Target: the outer membrane lipoprotein carrier protein LolA, from Pasteurellales.

Target sequence: MILKKILLTASLGLLTSWSWAFGQADLVKQLQQPTSLQGDFTQQRFLANLGSPITSTGDFTLVKAKGLLWNMQTPFPVSIRLNSKGISQWDGNQWIFSDQIGQSAQIKLFLGLLSGDVSGIENQFAIKVSGTAANWTMDLTPSSVLMKQIFTQITIAGGDLVKTITLQEKQGDKTVISFSQVKVDKPLNSFASKALP

Starting minibinder sequence: SEEEEVEFAAILLMFVLFLYGGALDPEQAQESIDKFKRILRDVPEKSEAEKNALRMAIEILKMIRERLKELERRAQ

Backbone model:
Amino acid sequence: MILKKILLTASLGLLTSWSWAFGQADLVKQLQQPTSLQGDFTQQRFLANLGSPITSTGDFTLVKAKGLLWNMQTPFPVSIRLNSKGISQWDGNQWIFSDQIGQSAQIKLFLGLLSGDVSGIENQFAIKVSGTAANWTMDLTPSSVLMKQIFTQITIAGGDLVKTITLQEKQGDKTVISFSQVKVDKPLNSFASKALP
Amino acid sequence: SEEEEVEFAAILLMFVLFLYGGALDPEQAQESIDKFKRILRDVPEKSEAEKNALRMAIEILKMIRERLKELERRAQ
């Protein structure tokens, strides 16, 4: 009688702990719903030996299967494009890049990471997702020798979308990227449309 | 392996692009170059895939540094 009650209770507890927690697969599916994202960013770099961060701001456009446009506006304008052909920078008149940097497979994996799909880096990071669909955190703890030499932790947090990315470096520097005013699946502006055709 | 090289390179590319977005001038790019060069030379337990990913990251940072120098000259 008592032994049967204990076994039933233990079995029920195991089922509930395994089945319904918000996890990595749930988060990846959620973050991959948009076809395009356009928004503002603020990036703060905290140097270990300085009291105030170095701040940059701008906007971004991310289009599924096409690429990323990263437009820093302050402290001065810098535009970077990442697509299947590589990494390029706007010089004021045209995109300048070397197609020998950022091979197709590397770019595809990176664009997946930007869309929340971190399955391609599980050999280099231990990944833990916590929270809910509306308020979640993804913790990436370095597991490889190389990543441990660069990062102590990467943390991504958000709700419907990514809101914050924090890169904690081994030497004590920290980078915080915050997103705001994000438009989902809206028409691209003229520059973005031409940059990511 | 080639898969490991792609994985390391994609992670370093992400890091370089975010550092670049926060880099205000060529000196910030140079500091990152120096960090990666030190890792490449001084940390002994690196696979060939890890070494290649570091070399690629350094070359991208050099390209970024040169573009930042160019942008600074045009802005003056």

All structures and binding outcomes here are computed predictions, not laboratory measurements.

## Variant 1: E50I

E50I, in the binder's third helix, is predicted to destabilize the complex severely relative to the starting design. The glutamate rests against target L146 and hydrogen-bonds to its backbone, whereas the isoleucine variant cannot be placed reliably on LolA. A branched hydrocarbon lacks glutamate's reach and polar tip, which may explain the loss. The starting design remains the current lead.

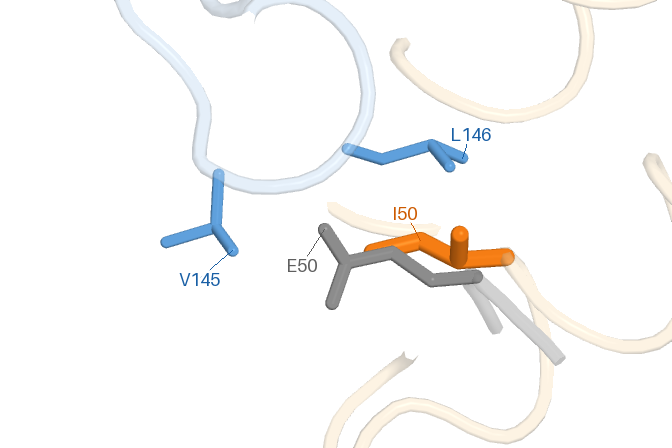
E50I near target V145 and L146, with the variant overlaid on the earlier pose (old side chain gray, new one orange, target residues blue). These views use one predicted model apiece and draw its polar contacts as dashes; a bond that most other predictions lack is treated as absent in the text.

## Variant 2: V6T

V6T, in the first helix, is predicted to be helpful. Threonine lies against target A105 and Q106, just as valine does, so the contacts do not explain the gain. Possibly a hydroxyl on a side chain of similar shape better suits the polar glutamine beside it. This variant becomes the current lead.

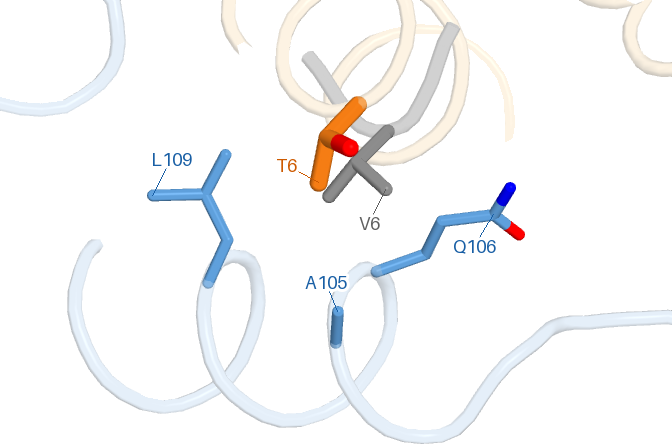
V6T beside target A105, Q106 and L109.

## Variant 3: T6Y and M14Y

Together, T6Y and M14Y are computed to be highly unfavorable. In the current lead, binder T6 meets target A105 and Q106, and binder M14 meets target F110. With both tyrosines on the first helix, no dependable binding mode emerges. Their large, rigid rings may crowd the target helix, although neither edit can be blamed alone. Both are dropped.

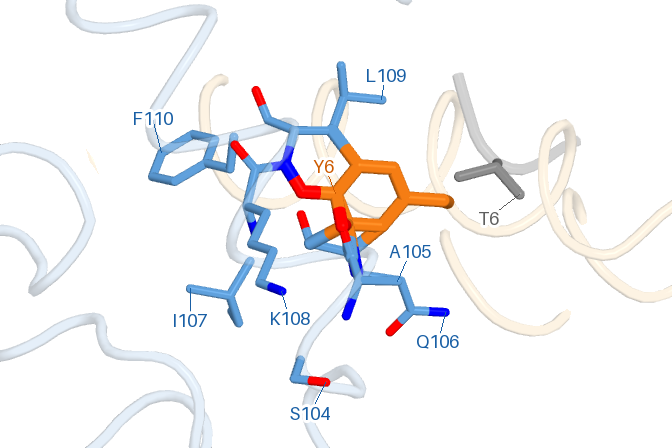
T6Y alongside target residues S104 through F110.

## Variant 4: G22Q

The G22Q variant underperforms badly in silico and is set aside. Binder G22, in the loop after the first helix, only grazes target Q43 and S56, yet with glutamine there the binder's placement becomes uncertain. Glycine fits tight spaces and allows backbone angles that other residues resist, and either property could matter in this turn.

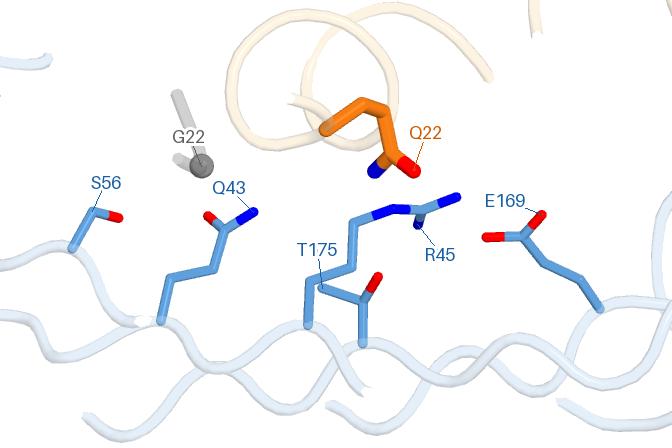
G22Q overlaid on the earlier pose, near target Q43, R45, S56, E169 and T175.

## Variant 5: M14I and F18Y

Pairing M14I with F18Y in the first helix is predicted to be very harmful. Before the edits, binder M14 touches target F110, while binder F18 sits among target W70, L167 and I177 and has a backbone hydrogen bond with target Q43. Afterward there is no trustworthy arrangement to inspect. Isoleucine may fit less well than flexible methionine, or the tyrosine hydroxyl may be buried without a partner. Neither edit is kept.

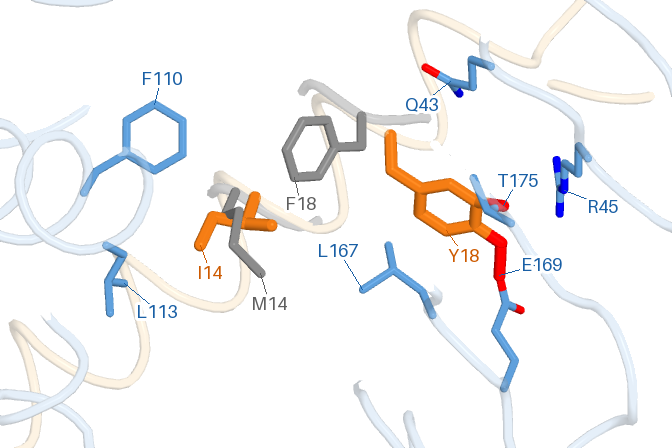
M14I and F18Y with target Q43, R45, F110, L113, L167, E169 and T175.

## Variant 6: A9I and F15D

The combination of A9I and F15D is predicted to be strongly deleterious, so the current lead stands. On the first helix, binder A9 adjoins target Q106, and binder F15 lies against target I150, F151, L167 and E169. The variant finds no convincing fit. Aspartate would put a negative charge among hydrophobic groups and beside a glutamate, a plausible cause, though the extra bulk at binder position 9 could also contribute.

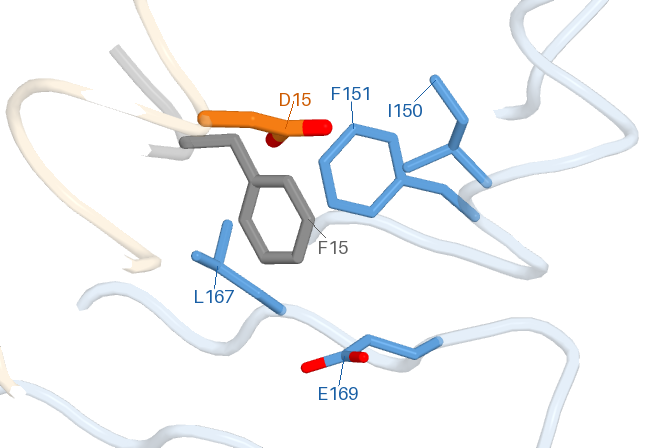
F15D overlaid on the earlier pose, among target I150, F151, L167 and E169.

## Variant 7: L17F

L17F, in the first helix, is predicted to stabilize the complex greatly. Leucine reaches target L82, I87 and F110. Phenylalanine keeps these neighbors and extends to target L68, W70, I80 and R81, suggesting that it fills a largely hydrophobic pocket that leucine leaves partly empty.

Nearby, binder Y20 gains contact with target I87, and binder G21 forms a backbone hydrogen bond with target W70. The apparent costs are that binder F18 leaves target L167 and binder K35 nears the similarly charged target R45. L17F joins V6T in the current lead.

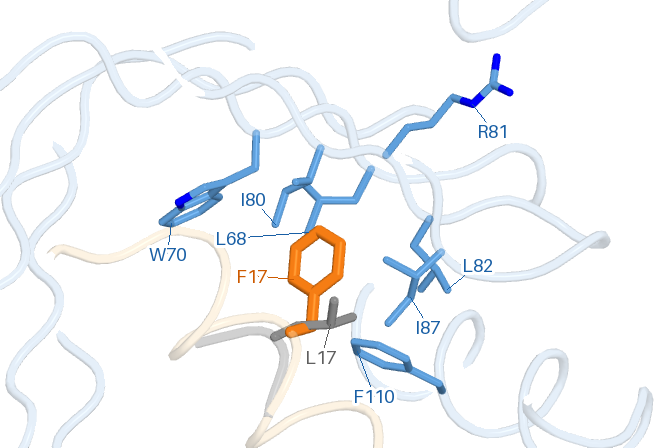
L17F among target L68, W70, I80, R81, L82, I87 and F110.

## Variant 8: A10F

A10F, also in the first helix, is computed to be very unfavorable and is not retained. Alanine sits against target Q106 and L109, while phenylalanine gives up Q106 and adds target F110, L113 and I121. Binder E59 gains target Q100, but binder E7, F17 and K35 lose touch with target L109, R81 and Q171, respectively. The ring may make room for itself by disturbing the surrounding fit, so a wider reach need not mean a better design.

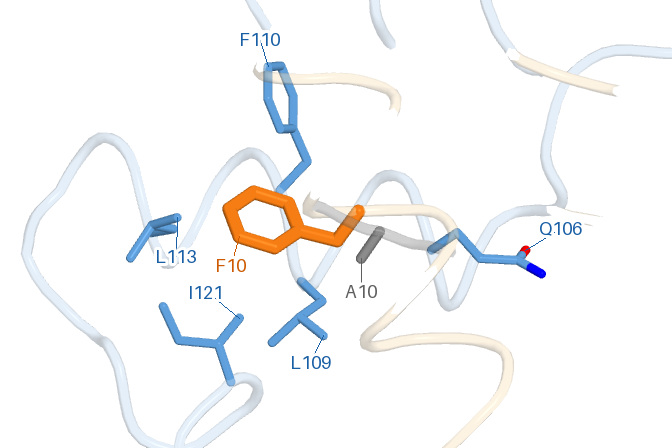
A10F with target Q106, L109, F110, L113 and I121.

## Variant 9: F36L

In the second helix, F36L is predicted to be harmful. Phenylalanine leans on target I150, whereas leucine makes no lasting contact with LolA. Binder F15 also loses target L167, and binder F17 loses target R81. The larger ring probably spans a gap that leucine cannot, and may brace the first helix too. The current lead keeps F36.

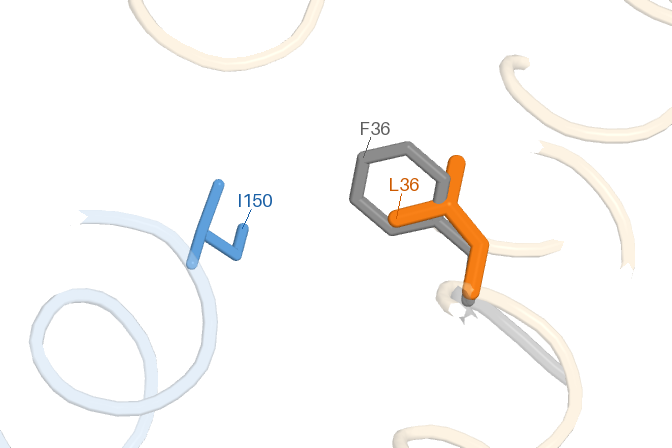
F36L next to target I150.

## Variant 10: F18V

F18V is predicted to be neutral. At this first-helix position, valine preserves the backbone hydrogen bond with target Q43 and the contact with target I177, while trading target W70 for L167. Elsewhere, binder L71 parts from target F76. A smaller hydrophobic side chain thus appears sufficient here, but the edit offers no advantage and is not carried forward.

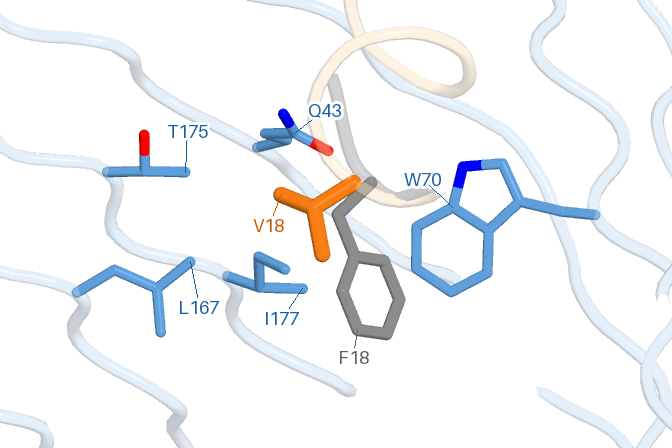
F18V with target Q43, W70, L167, T175 and I177.

## Variant 11: E7D and E50D

With E7D and E50D, the design underperforms the current lead in silico by a wide margin. Binder E7, in the first helix, touches target L109, G120, I121 and N123, hydrogen-bonding to both the backbone and side chain of N123. Aspartate there meets only target Q124. Binder E4 also loses its hold on target N123 and Q124, and binder F17 slips from target R81.

Binder position 50 contacts target L146 with either residue. The pattern suggests that reach matters at position 7 even when charge is conserved, but the edits are not tested separately. Both are discarded.

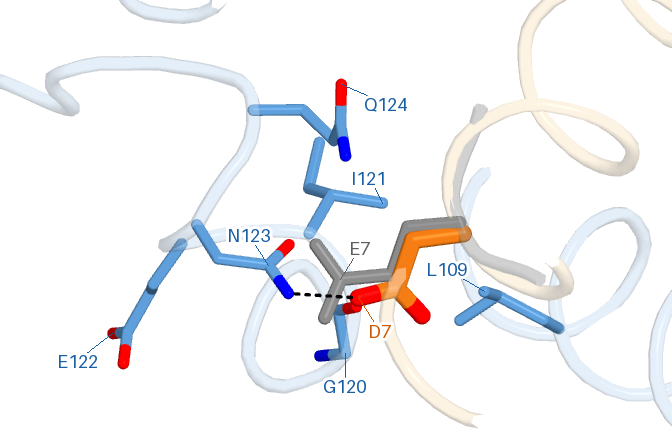
E7D beside target L109 and the target loop from G120 to Q124.

## Variant 12: F8A and F15Y

F8A and F15Y, both in the first helix, are jointly predicted to be beneficial. Binder F8 rests on target L146, M147 and I150, while alanine merely brushes that area. At binder position 15, tyrosine stays against target F151 and E169, gives up I150 and L167, and adds a hydrogen bond to E169.

Binder E7 gains target Q124, binder F18 gains target L114, and binder G22 makes a backbone hydrogen bond with target R45. Binder E4 lets go of target N123 and Q124, as does binder L19 of target R45. Pairing a hydroxyl with a carboxylate is a reasonable explanation, though removing the ring at position 8 might also help the helix settle. Both edits enter the current lead.

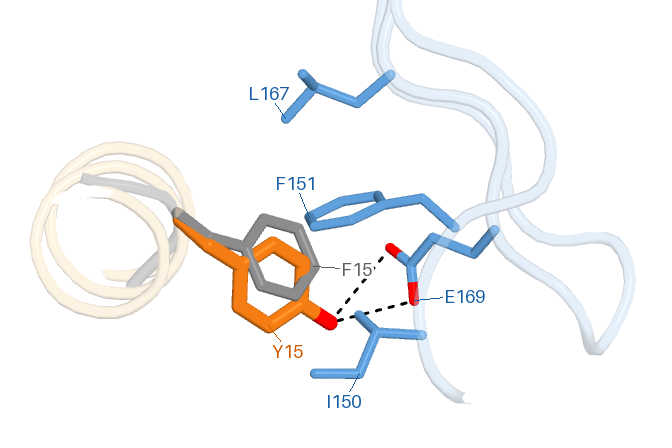
F15Y with target I150, F151, L167 and E169.

## Variant 13: E59D

The third-helix edit E59D is predicted to be harmless. Neither glutamate nor aspartate engages LolA consistently here, which probably explains the tolerance. New contacts appear from binder M14, F18 and Y20 to target L113, I165 and F97, respectively, without a clear overall gain. The current lead is unchanged.

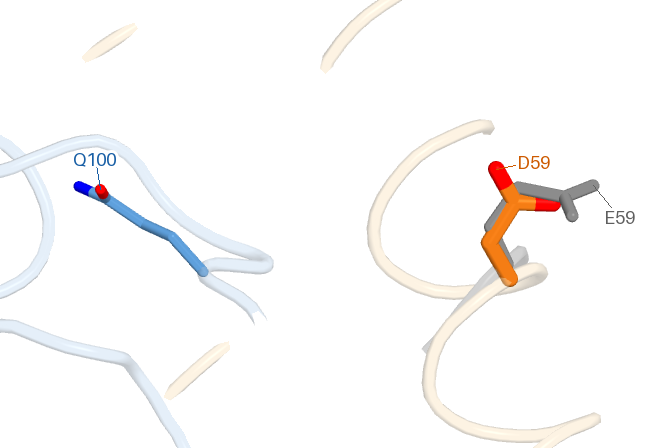
E59D near target Q100.

## Variant 14: M63T

M63T performs about as well as the current lead in silico and is not adopted. This third-helix methionine touches target Q100, while threonine touches S98 in the same target loop. Binder R67 also loses its hydrogen bond to target Q89. These particular interactions seem to be dispensable or easily replaced.

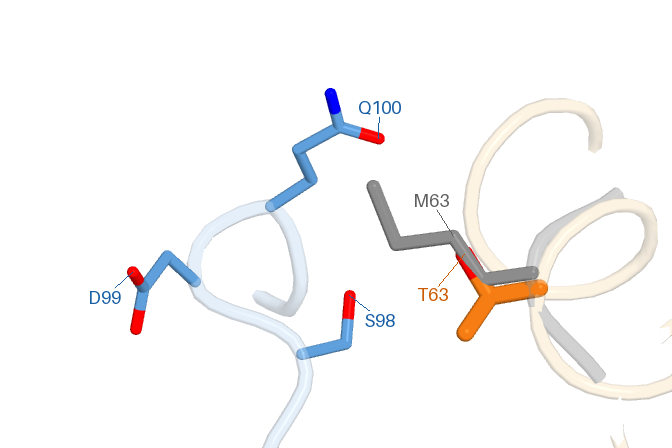
M63T beside target S98, D99 and Q100.

## Variant 15: G22D and V43E

The loop edits G22D and V43E are together predicted to destabilize the complex sharply. Binder G22 has a backbone hydrogen bond with target R45, and binder V43 lies against target Q149, but neither acidic replacement holds a persistent contact. The binder shifts, separating its F17 from target L82 and I87 and its Y20 from target I87. Losing the glycine may be responsible, as G22Q suggests, though V43E could share the blame. Neither edit is kept.

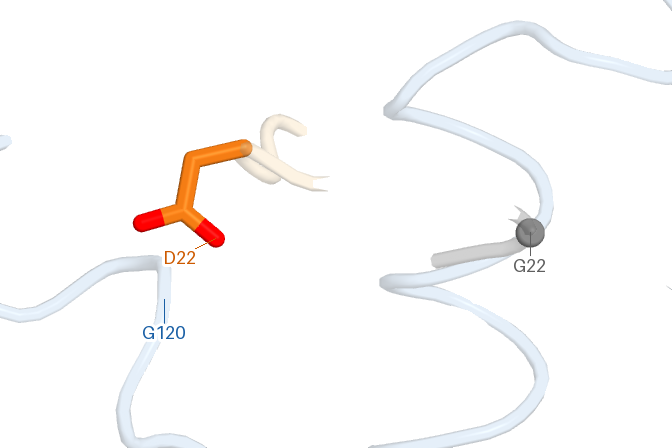
G22D with target G120, the old binder overlaid on the new pose.

## Variant 16: M63K

M63K is computed to be neither favorable nor unfavorable. In place of methionine's contact with target Q100, lysine forms a salt bridge with target D99 and lies along target I101. The cost of stripping water from the charges may offset their attraction. As with threonine, the position appears permissive, and the current lead stays as it is.

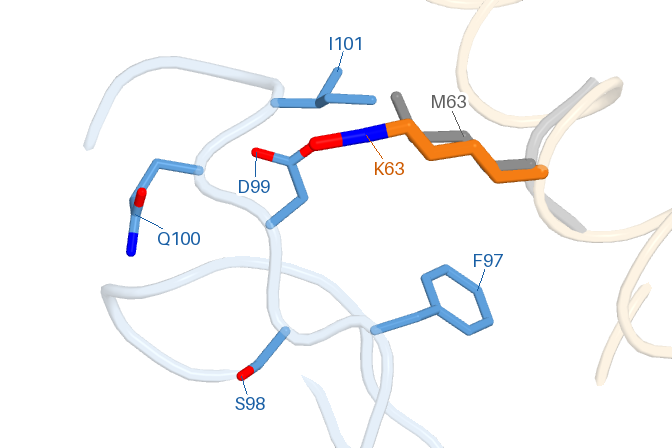
M63K along target F97, S98, D99, Q100 and I101.

## The resulting design

The best design overall is variant 12, which carries V6T, F8A, F15Y and L17F. It far outperforms the starting design in silico, and its interface is modelled with confidence.

Final sequence: SEEEETEAAAILLMYVFFLYGGALDPEQAQESIDKFKRILRDVPEKSEAEKNALRMAIEILKMIRERLKELERRAQ

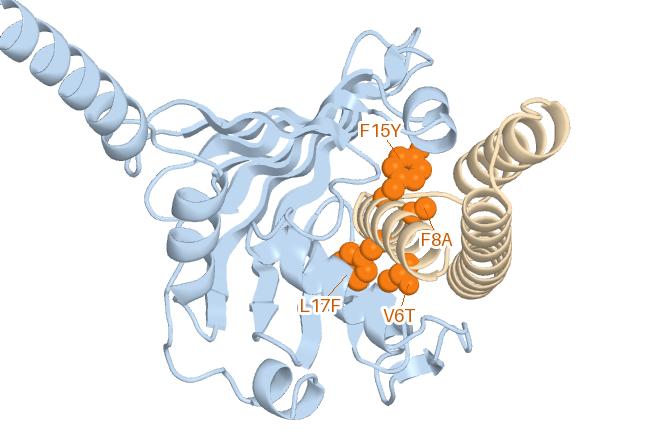
The whole final complex, with LolA pale blue, the binder pale orange and side chains that differ from the start as orange spheres.

## What LolA wants from a binder

The predictions favor a first helix that presents a closely fitted hydrophobic surface, built from binder I11, L13, M14, F17 and F18. The clearest preference is for phenylalanine at position 17, facing target L68, W70, I80 and F110. Position 18 accepts phenylalanine or valine, position 10 does much better with alanine than phenylalanine, and position 6 prefers threonine to valine. On the second helix, binder F36 supplies the reach to target I150 that leucine lacks.

Around this core, the favored design has polar groups long enough to meet their partners: binder E7 with target N123, binder Y15 (tested only alongside A8) with target E169, and binder E50 with the backbone of target L146. Binder position 22 is best left as glycine, while positions 59 and 63 tolerate the substitutions tried.

The predictions argue against a bulky ring at binder position 10 and isoleucine at 50. With less certainty, because these edits come only in pairs, they also discourage tyrosine at 6 or 18, isoleucine at 9, replacing M14, acidic residues at 15 or 43, and shortening the glutamates at 7 and 50.